Interviewer: The target is a bacterial BrnT family toxin, and the site mixes greasy side chains, acidic groups and exposed backbone. How does a nanobody satisfy all three?

The target sequence: MDDIILAECIGFEWDDGNRIKNRIKHEVLHWECEQVFFNSPILIQQDVKHSQCETRYYILGQTDAGRKLFIVFTIRNQLVRVISARDMSKKERYAYEKA

The starting nanobody: EVQLQASGGGLVQAGGSLRLSCAASGSSLRIVAFAWYRQSPGKERELVAKSLGRMEEYADSVKGRFTISNDAAKNTVDLQMNSLKPEDTAVYYCNAQRLISVDGILYSREVWGQGTQVTVSS

This is the structural model for those sequences.
């Protein structure tokens, strides 16, 4: 895994599909997703099971308000594209807090 | 074993400019983000600006006056401060977020630099 995967990113890619979908399905706003990438600490791992055509990653992190999110994303044309965002499961929270 | 060294502080008249610089050194430099924080006496440390990759975030109080820039190849970050006001007087600290890999998982770790004093006289 490239350990500087975010170093060349220039922004986020949002359209109505991914912005509204996460808001309705998980009550996660697109700016909450962006906050996770800017806040510390974070955990990032490649999603090997779903990386056959385009590399996918997930990130564990916190919003400014401390909400702990699990976000699946990809990077395309130096933009972060959020695929899904939700609250962490119990297992994910445990791994995050141990980090 | 990563160290951050900040420089460029000093005394300046209101309306003036300063450029702060922060350089990271050490082994295994895997820096994903740089930030500048500041702390005035009797107040909590506050974020001034953050650079994540090429993305930037600023405190409302400095938007339009301060510019953060990084050079990933050199592992440096600068803060250009224009139109300085007496309320910008503080000790400025650079901060870096680095990623470490453990069993294929990337974890973030923060590193803090020594502070550099900025004083803006009226």
């Amino acid at each position: 895994m490239d350990d500087i995967i975010l170093a060349e990113c220039i922004g986020f890619e949002w359209d109505d599909g991914n912005r509204i979908k996460n808001r309705i399905k998980h009550e996660v706003l697109h700016w909450e997703c962006e906050q996770v990438f800017f806040n510390s600490p974070i955990l990032i791992q490649q999603d090997v099971k779903h990386s056959q055509c385009e590399t996918r990653y997930y990130i564990l992190g916190q919003t400014d308000a401390g909400r702990k999110l699990f976000i699946v994303f990809t990077i395309r044309n130096q933009l972060v594209r959020v695929i899904s965002a939700r609250d962490m499961s119990k297992k994910e929270r445990y791994a995050y807090e141990k980090a | 074993e990563v160290q951050l060294q900040a420089s460029g502080g000093g005394l300046v008249q209101a309306g003036g400019s300063l450029r702060l610089s922060c350089a990271a050194s050490g082994s295994s430099l895997r820096i994903v983000a740089f930030a500048w924080y500041r702390q005035s006496p009797g107040k909590e440390r506050e974020l001034v600006a953050k650079s994540l990759g090429r993305m930037e975030e600023y405190a409302d109080s400095v938007k339009g006056r301060f510019t953060i820039s990084n050079d990933a190849a050199k592992n440096t970050v600068d803060l250009q401060m224009n139109s300085l006001k007496p309320e910008d007087t503080a000790v400025y600290y650079c901060n870096a977020q680095r990623l470490i890999s453990v069993d294929g998982i990337l974890y973030s770790r923060e590193v803090w630099g020594q502070g550099t004093q900025v004083t803006v006289s009226s």

Designer: We can examine that by swapping nanobody residues and comparing each variant with the reference, the best design so far. All structures and binding effects here are computational predictions, with no experimental measurement behind them. Numbering runs sequentially along each chain rather than by an antibody scheme.

Interviewer: Is arginine in place of Lys50, with proline in place of Ser108, expected to raise or lower affinity?

Designer: It is expected to lower it sharply, and no reliable pose emerges. Lys50 in CDR2 hydrogen-bonds to the backbone of target Phe38, while Ser108 in CDR3 pairs its backbone with target Ile42. Proline lacks a backbone NH and could disrupt that pairing, though either swap may be responsible.

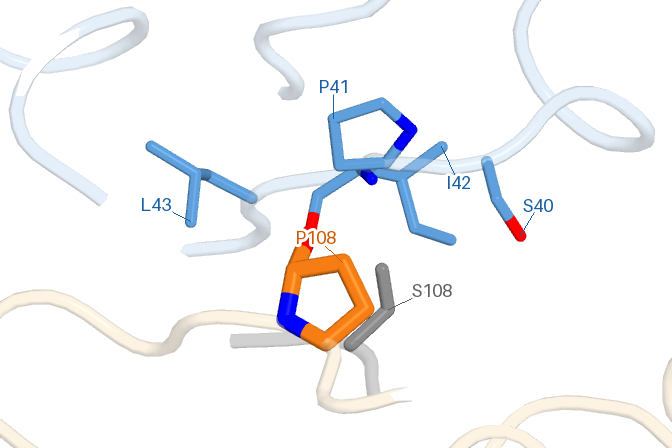
Proline in place of Ser108 near target Pro41 and Ile42, with the old side chain gray, the new one orange and target residues blue. Here and below, any dashes link polar atoms that lie close in one sampled model; only those that persist from model to model count as bonds in the text.

Interviewer: Does lysine in place of Arg30, with serine in place of Ile105, weaken binding?

Designer: No, predicted binding looks about the same. In CDR1, lysine preserves arginine's salt bridge to target Asp3. In CDR3, serine hydrogen-bonds to target Gln45, where isoleucine only packs. These look like even trades, and the reference stays.

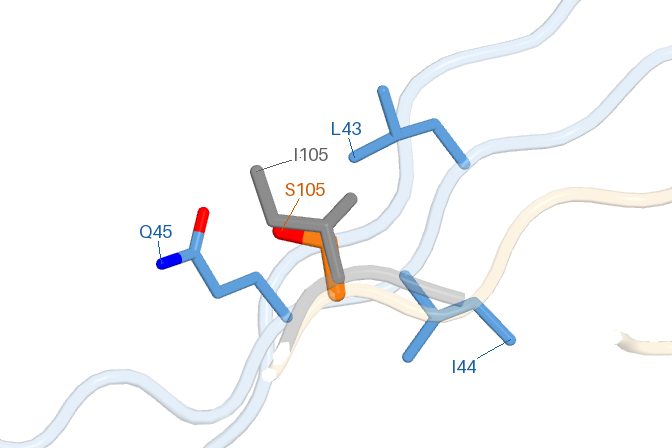
Serine in place of Ile105, with target Leu43, Ile44 and Gln45.

Interviewer: Does proline in place of Glu57, with alanine in place of Ser108, strengthen or weaken the complex?

Designer: It is predicted to weaken it greatly, leaving the pose uncertain. Glu57 lies against target Phe38, close to the like charge of target Asp64. Proline removes that repulsion but may distort CDR2, while alanine lacks the hydroxyl that Ser108 offers to the backbone of target Ile42. The two effects cannot be separated.

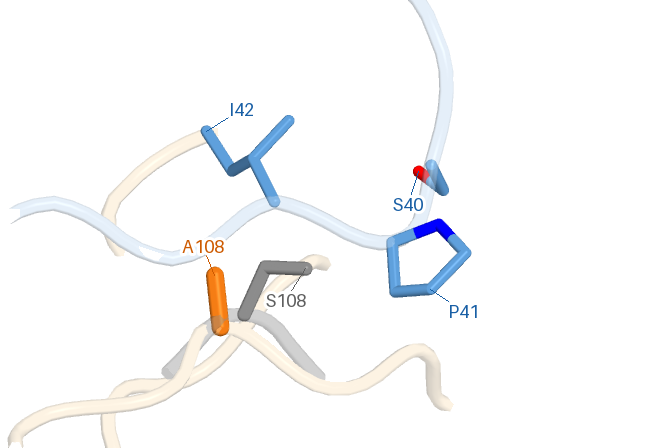
Alanine in place of Ser108, with target Ser40, Pro41 and Ile42.

Interviewer: In brief, what is the expected effect of tyrosine in place of Gly53, with alanine in place of Ile105?

Designer: Binding is expected to diminish, with no dependable pose. Gly53 in CDR2 only grazes target Leu6, Ala7 and Cys9, but that need not mean there is room for a ring. Alanine may also give up the packing against target Gln45 without supplying serine's hydrogen bond.

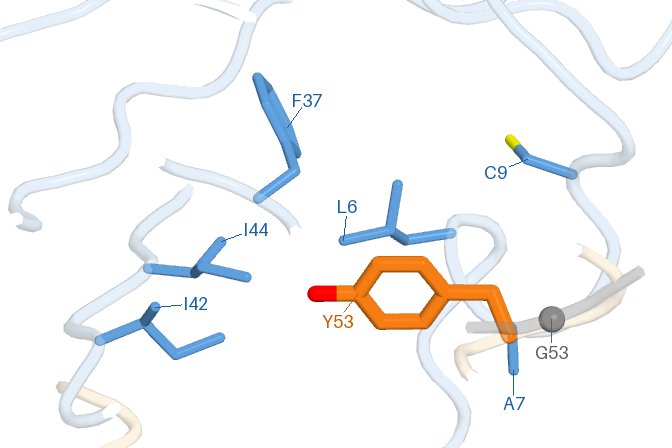
Tyrosine in place of Gly53, with target Leu6, Ala7, Cys9 and Phe37.

Interviewer: Rate valine in place of Ser108: helps, hurts or neutral?

Designer: It hurts badly in the prediction, and the pose becomes unreliable. This lone swap shows that the position itself matters. Valine, alanine and proline all lack serine's hydroxyl, so I infer that its hydrogen bond to the backbone of target Ile42 helps secure CDR3.

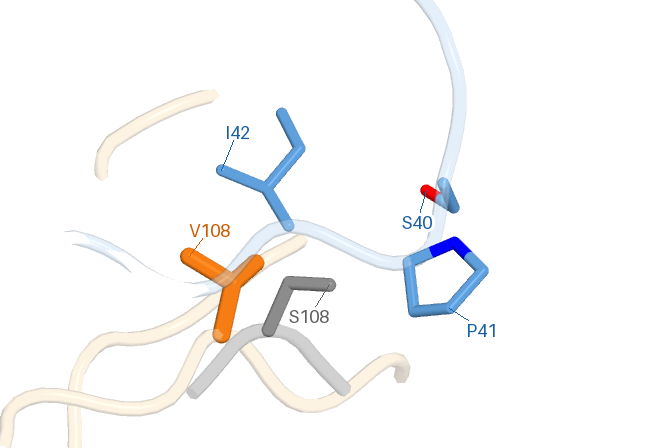
Valine in place of Ser108, with target Ser40, Pro41 and Ile42.

Interviewer: With histidine in place of Arg54 and lysine in place of Gln97, is this a worse binder than the reference?

Designer: Yes, it is predicted to bind far worse, without a trustworthy pose. Arg54 in CDR2 makes a salt bridge to target Glu8 and a backbone bond to target Cys9, and Gln97 in CDR3 hydrogen-bonds to target Ser40. Mostly neutral histidine is a poor salt-bridge partner, and lysine may bring an unpaired charge. Either could be costly.

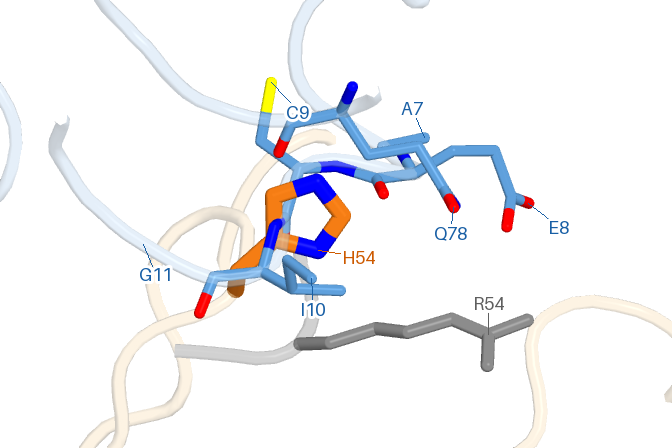
Histidine in place of Arg54, overlaid on the earlier design's pose, with target Glu8, Cys9 and Ile10.

Interviewer: Is phenylalanine in place of Leu52, with valine in place of Met55, expected to enhance or reduce affinity?

Designer: It is expected to do neither. Leu52 in CDR2 touches target Phe37 and Phe38, and phenylalanine extends that reach to Cys9, Phe12 and Val80. The shorter valine, however, loses methionine's contact with target Cys9 and Ile10. Lys50 finds new polar partners, while Arg54 loses its backbone bond. Gains and losses may cancel, and neither swap is kept.

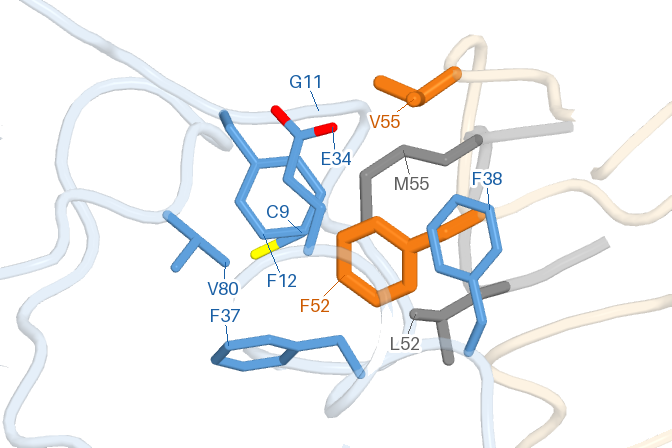
Phenylalanine in place of Leu52 and valine in place of Met55, with target Cys9, Phe12, Phe37, Phe38 and Val80.

Interviewer: Does tyrosine in place of Leu52 weaken binding?

Designer: Yes, severely in the prediction, and no convincing pose remains. Leucine sits against the rings of target Phe37 and Phe38. Since phenylalanine can fit there, I suspect tyrosine's hydroxyl, which adds length and is costly to bury without a partner.

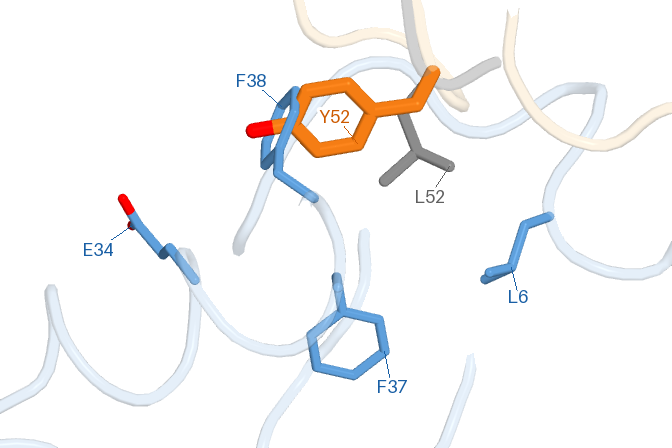
Tyrosine in place of Leu52, overlaid on the earlier design's pose, with target Leu6, Phe37 and Phe38.

Interviewer: Does arginine in place of Met55 strengthen or weaken the complex?

Designer: The modelled complex is much weaker, and its pose is unresolved. Methionine lies along the target loop from Cys9 to Phe12 and against Phe38. That largely nonpolar surface probably cannot repay the cost of stripping water from arginine's charge.

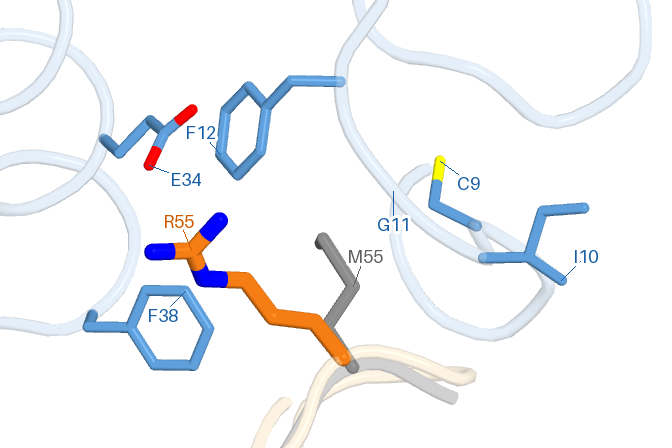
Arginine in place of Met55, overlaid on the earlier design's pose, with target Cys9, Ile10, Phe12 and Phe38.

Interviewer: What should we expect from valine in place of Met55, with arginine in place of Tyr107?

Designer: Weaker predicted binding, with no settled pose. Tyr107 in CDR3 rests on target Leu43 and Ala99, nonpolar partners that may suit a ring better than a charge. But valine also has less reach than methionine, and this time no phenylalanine at 52 is there to compensate, so I cannot blame arginine alone.

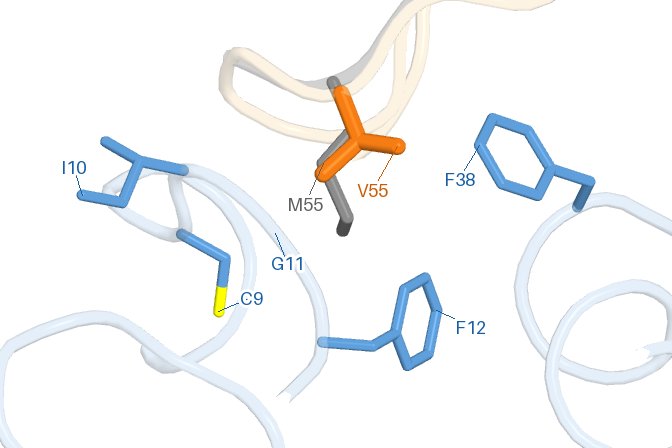
Valine in place of Met55, with target Cys9, Ile10, Gly11, Phe12 and Phe38.

Interviewer: How do you rate valine in place of Arg54, with tyrosine in place of Leu106?

Designer: The pair is predicted to hurt. Both positions keep their backbone bonds, to target Cys9 and Ile44 respectively. Valine, though, forfeits the salt bridge to target Glu8, and tyrosine in CDR3 loses leucine's packing on target Met1, Asp3 and Ile44. Some packing elsewhere goes too, suggesting that backbone bonds alone cannot hold the fit.

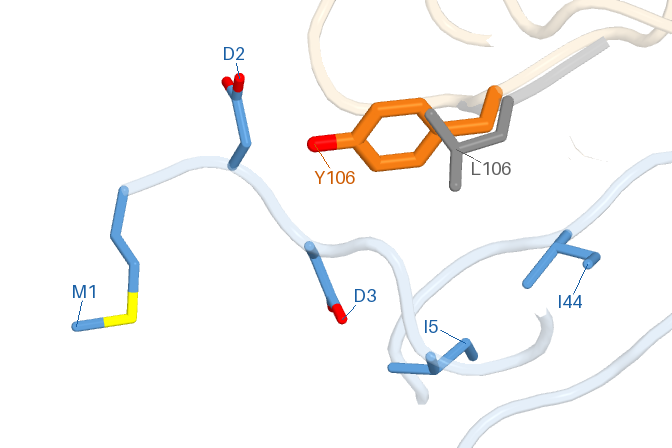
Tyrosine in place of Leu106, with target Met1, Asp3, Ile5 and Ile44.

Interviewer: Is the nanobody a worse binder with asparagine in place of Arg30 and tryptophan in place of Leu106?

Designer: No, it is predicted to bind better, and this becomes the reference. Asparagine gives up the salt bridge to target Asp3 and just brushes Ile4. Tryptophan keeps the backbone bond to target Ile44 and packs against Ile5 and Ile44. Its broad ring is a plausible source of the gain, though this round does not isolate it.

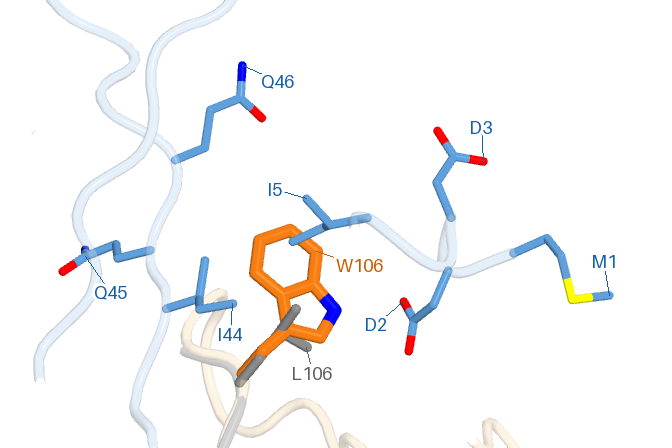
Tryptophan in place of Leu106, with target Asp3, Ile5 and Ile44.

Interviewer: Is tyrosine in place of Val32 expected to raise or lower affinity?

Designer: It is expected to raise it, so the swap joins the reference. In the preceding design, this CDR1 valine touches target Ile4, whereas tyrosine spans Leu6 and Ile42. Covering those greasy side chains apparently outweighs the packing lost by the binder's Met55 and Glu110.

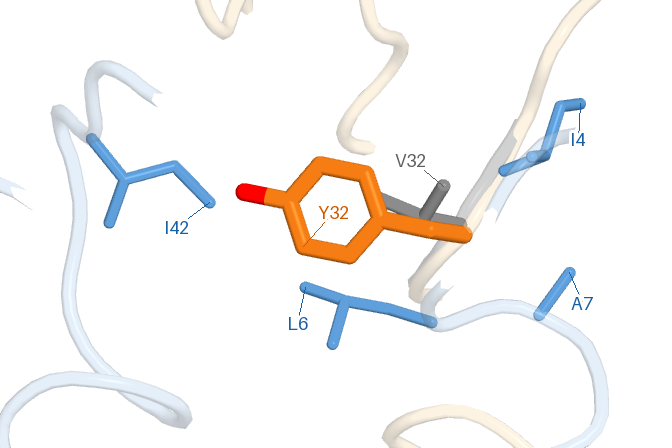
Tyrosine in place of Val32, with target Ile4, Leu6 and Ile42.

Interviewer: Does tryptophan in place of Leu52, with isoleucine in place of Trp106, weaken binding?

Designer: Yes, the predicted loss is large. Tryptophan at 52 touches more of the target, including Leu6, Cys9, Phe12 and Val80, yet Arg54 loses its backbone bond and Glu57 leaves target Phe38. Isoleucine at 106 keeps target Ile44 but loses Met1 and Tyr57, which Trp106 touches in the reference. Crowding in CDR2, thinner packing in CDR3 or both could be responsible.

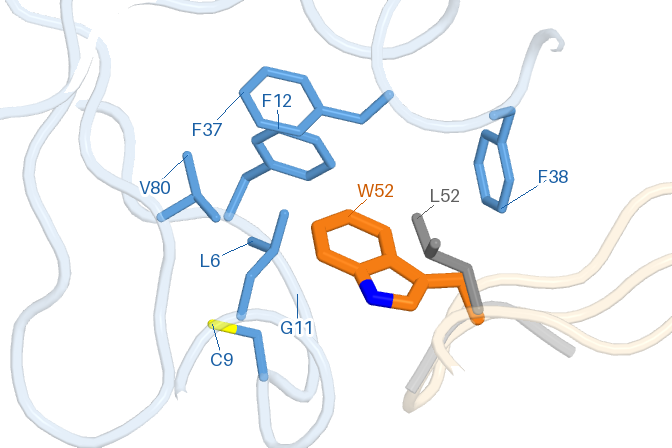
Tryptophan in place of Leu52, with target Leu6, Cys9, Phe12, Phe37, Phe38 and Val80.

Interviewer: Does phenylalanine in place of Leu52, with arginine in place of Glu57, strengthen or weaken the complex?

Designer: It is predicted to strengthen it, and both swaps enter the reference. Phenylalanine adds target Leu6, Cys9, Phe12 and Val80 to leucine's partners, this time with Met55 intact. Arginine still lies against target Phe38 and gains a salt bridge to Glu34. A filled pocket and a better-matched charge could both contribute.

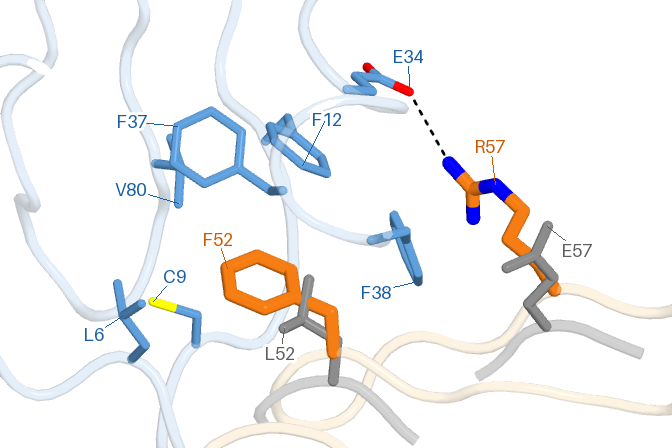
Phenylalanine in place of Leu52 and arginine in place of Glu57, with target Phe12, Glu34, Phe37, Phe38 and Val80.

Interviewer: Briefly, what is the expected effect of tyrosine in place of Phe52?

Designer: It is expected to diminish binding. The ring keeps target Leu6, Phe37 and Phe38 but loses Cys9, Phe12 and Val80, and Arg57 switches from target Glu34 to Asp64. A hydroxyl is the only difference, which supports the idea that this pocket disfavors a polar tip.

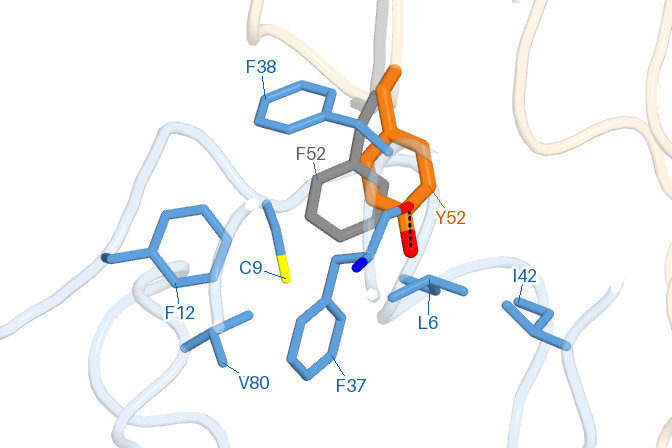
Tyrosine in place of Phe52, with target Leu6, Cys9, Phe12, Phe37, Phe38 and Val80.

Interviewer: Rate asparagine in place of Ser28, with leucine in place of Ser101.

Designer: Neutral, in the prediction. Neither the CDR1 position nor the CDR3 position touches the target consistently, before or after, which probably explains why little changes. The reference stays.

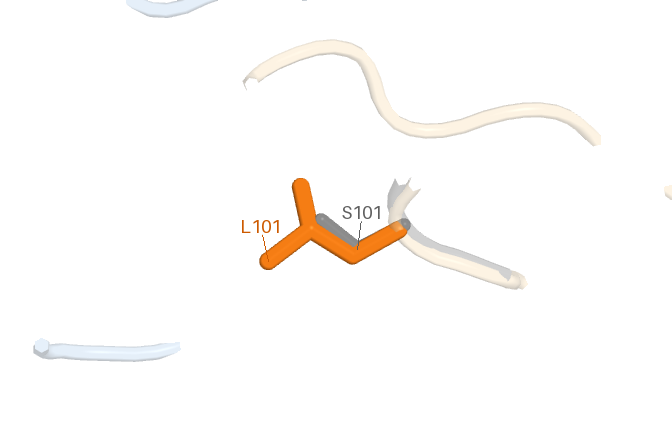
Leucine in place of Ser101, with no target residue close enough to be drawn.

Interviewer: Which design comes out best overall?

Designer: The one carrying Asn30, Tyr32, Phe52, Arg57 and Trp106. It is predicted to bind far better than the starting nanobody, and its interface is modelled with confidence.

Its sequence: EVQLQASGGGLVQAGGSLRLSCAASGSSLNIYAFAWYRQSPGKERELVAKSFGRMERYADSVKGRFTISNDAAKNTVDLQMNSLKPEDTAVYYCNAQRLISVDGIWYSREVWGQGTQVTVSS

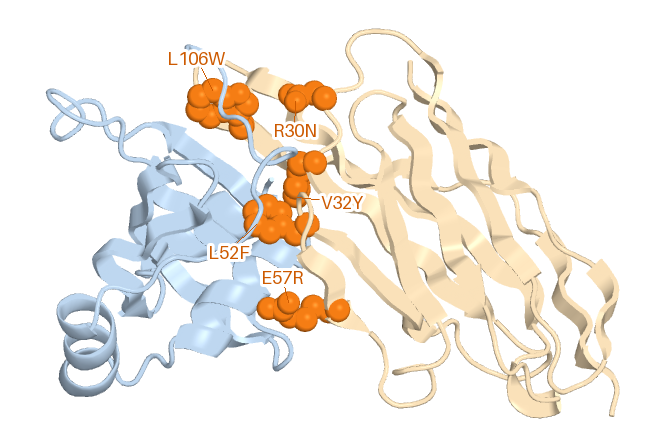
The whole final complex, with the target pale blue, the binder pale orange and the side chains that differ from the start as orange spheres.

Interviewer: So what does this target want from a binder?

Designer: The predictions favor nonpolar packing held in place by backbone hydrogen bonds. In CDR2, that means phenylalanine at 52 in the pocket around target Phe12, Phe37 and Phe38, with flexible, uncharged Met55 alongside. Tyr32 covers target Leu6 and Ile42. In CDR3, Trp106 and Ser108 pair with the target strand at Ile44 and Ile42, with Tyr107 resting on Leu43.

Positive charge appears useful at 57, facing target Glu34. Lys50, Arg54 and Gln97 are prudent to keep, though none is swapped alone and Arg54's salt bridge is absent from the final model. Positions 28, 30 and 101 look more forgiving.

The predictions argue against tyrosine at 52, arginine at 55 and losing the hydroxyl at 108. Bulk at 53 and tryptophan at 52 are also suspect, although that evidence comes only from paired swaps.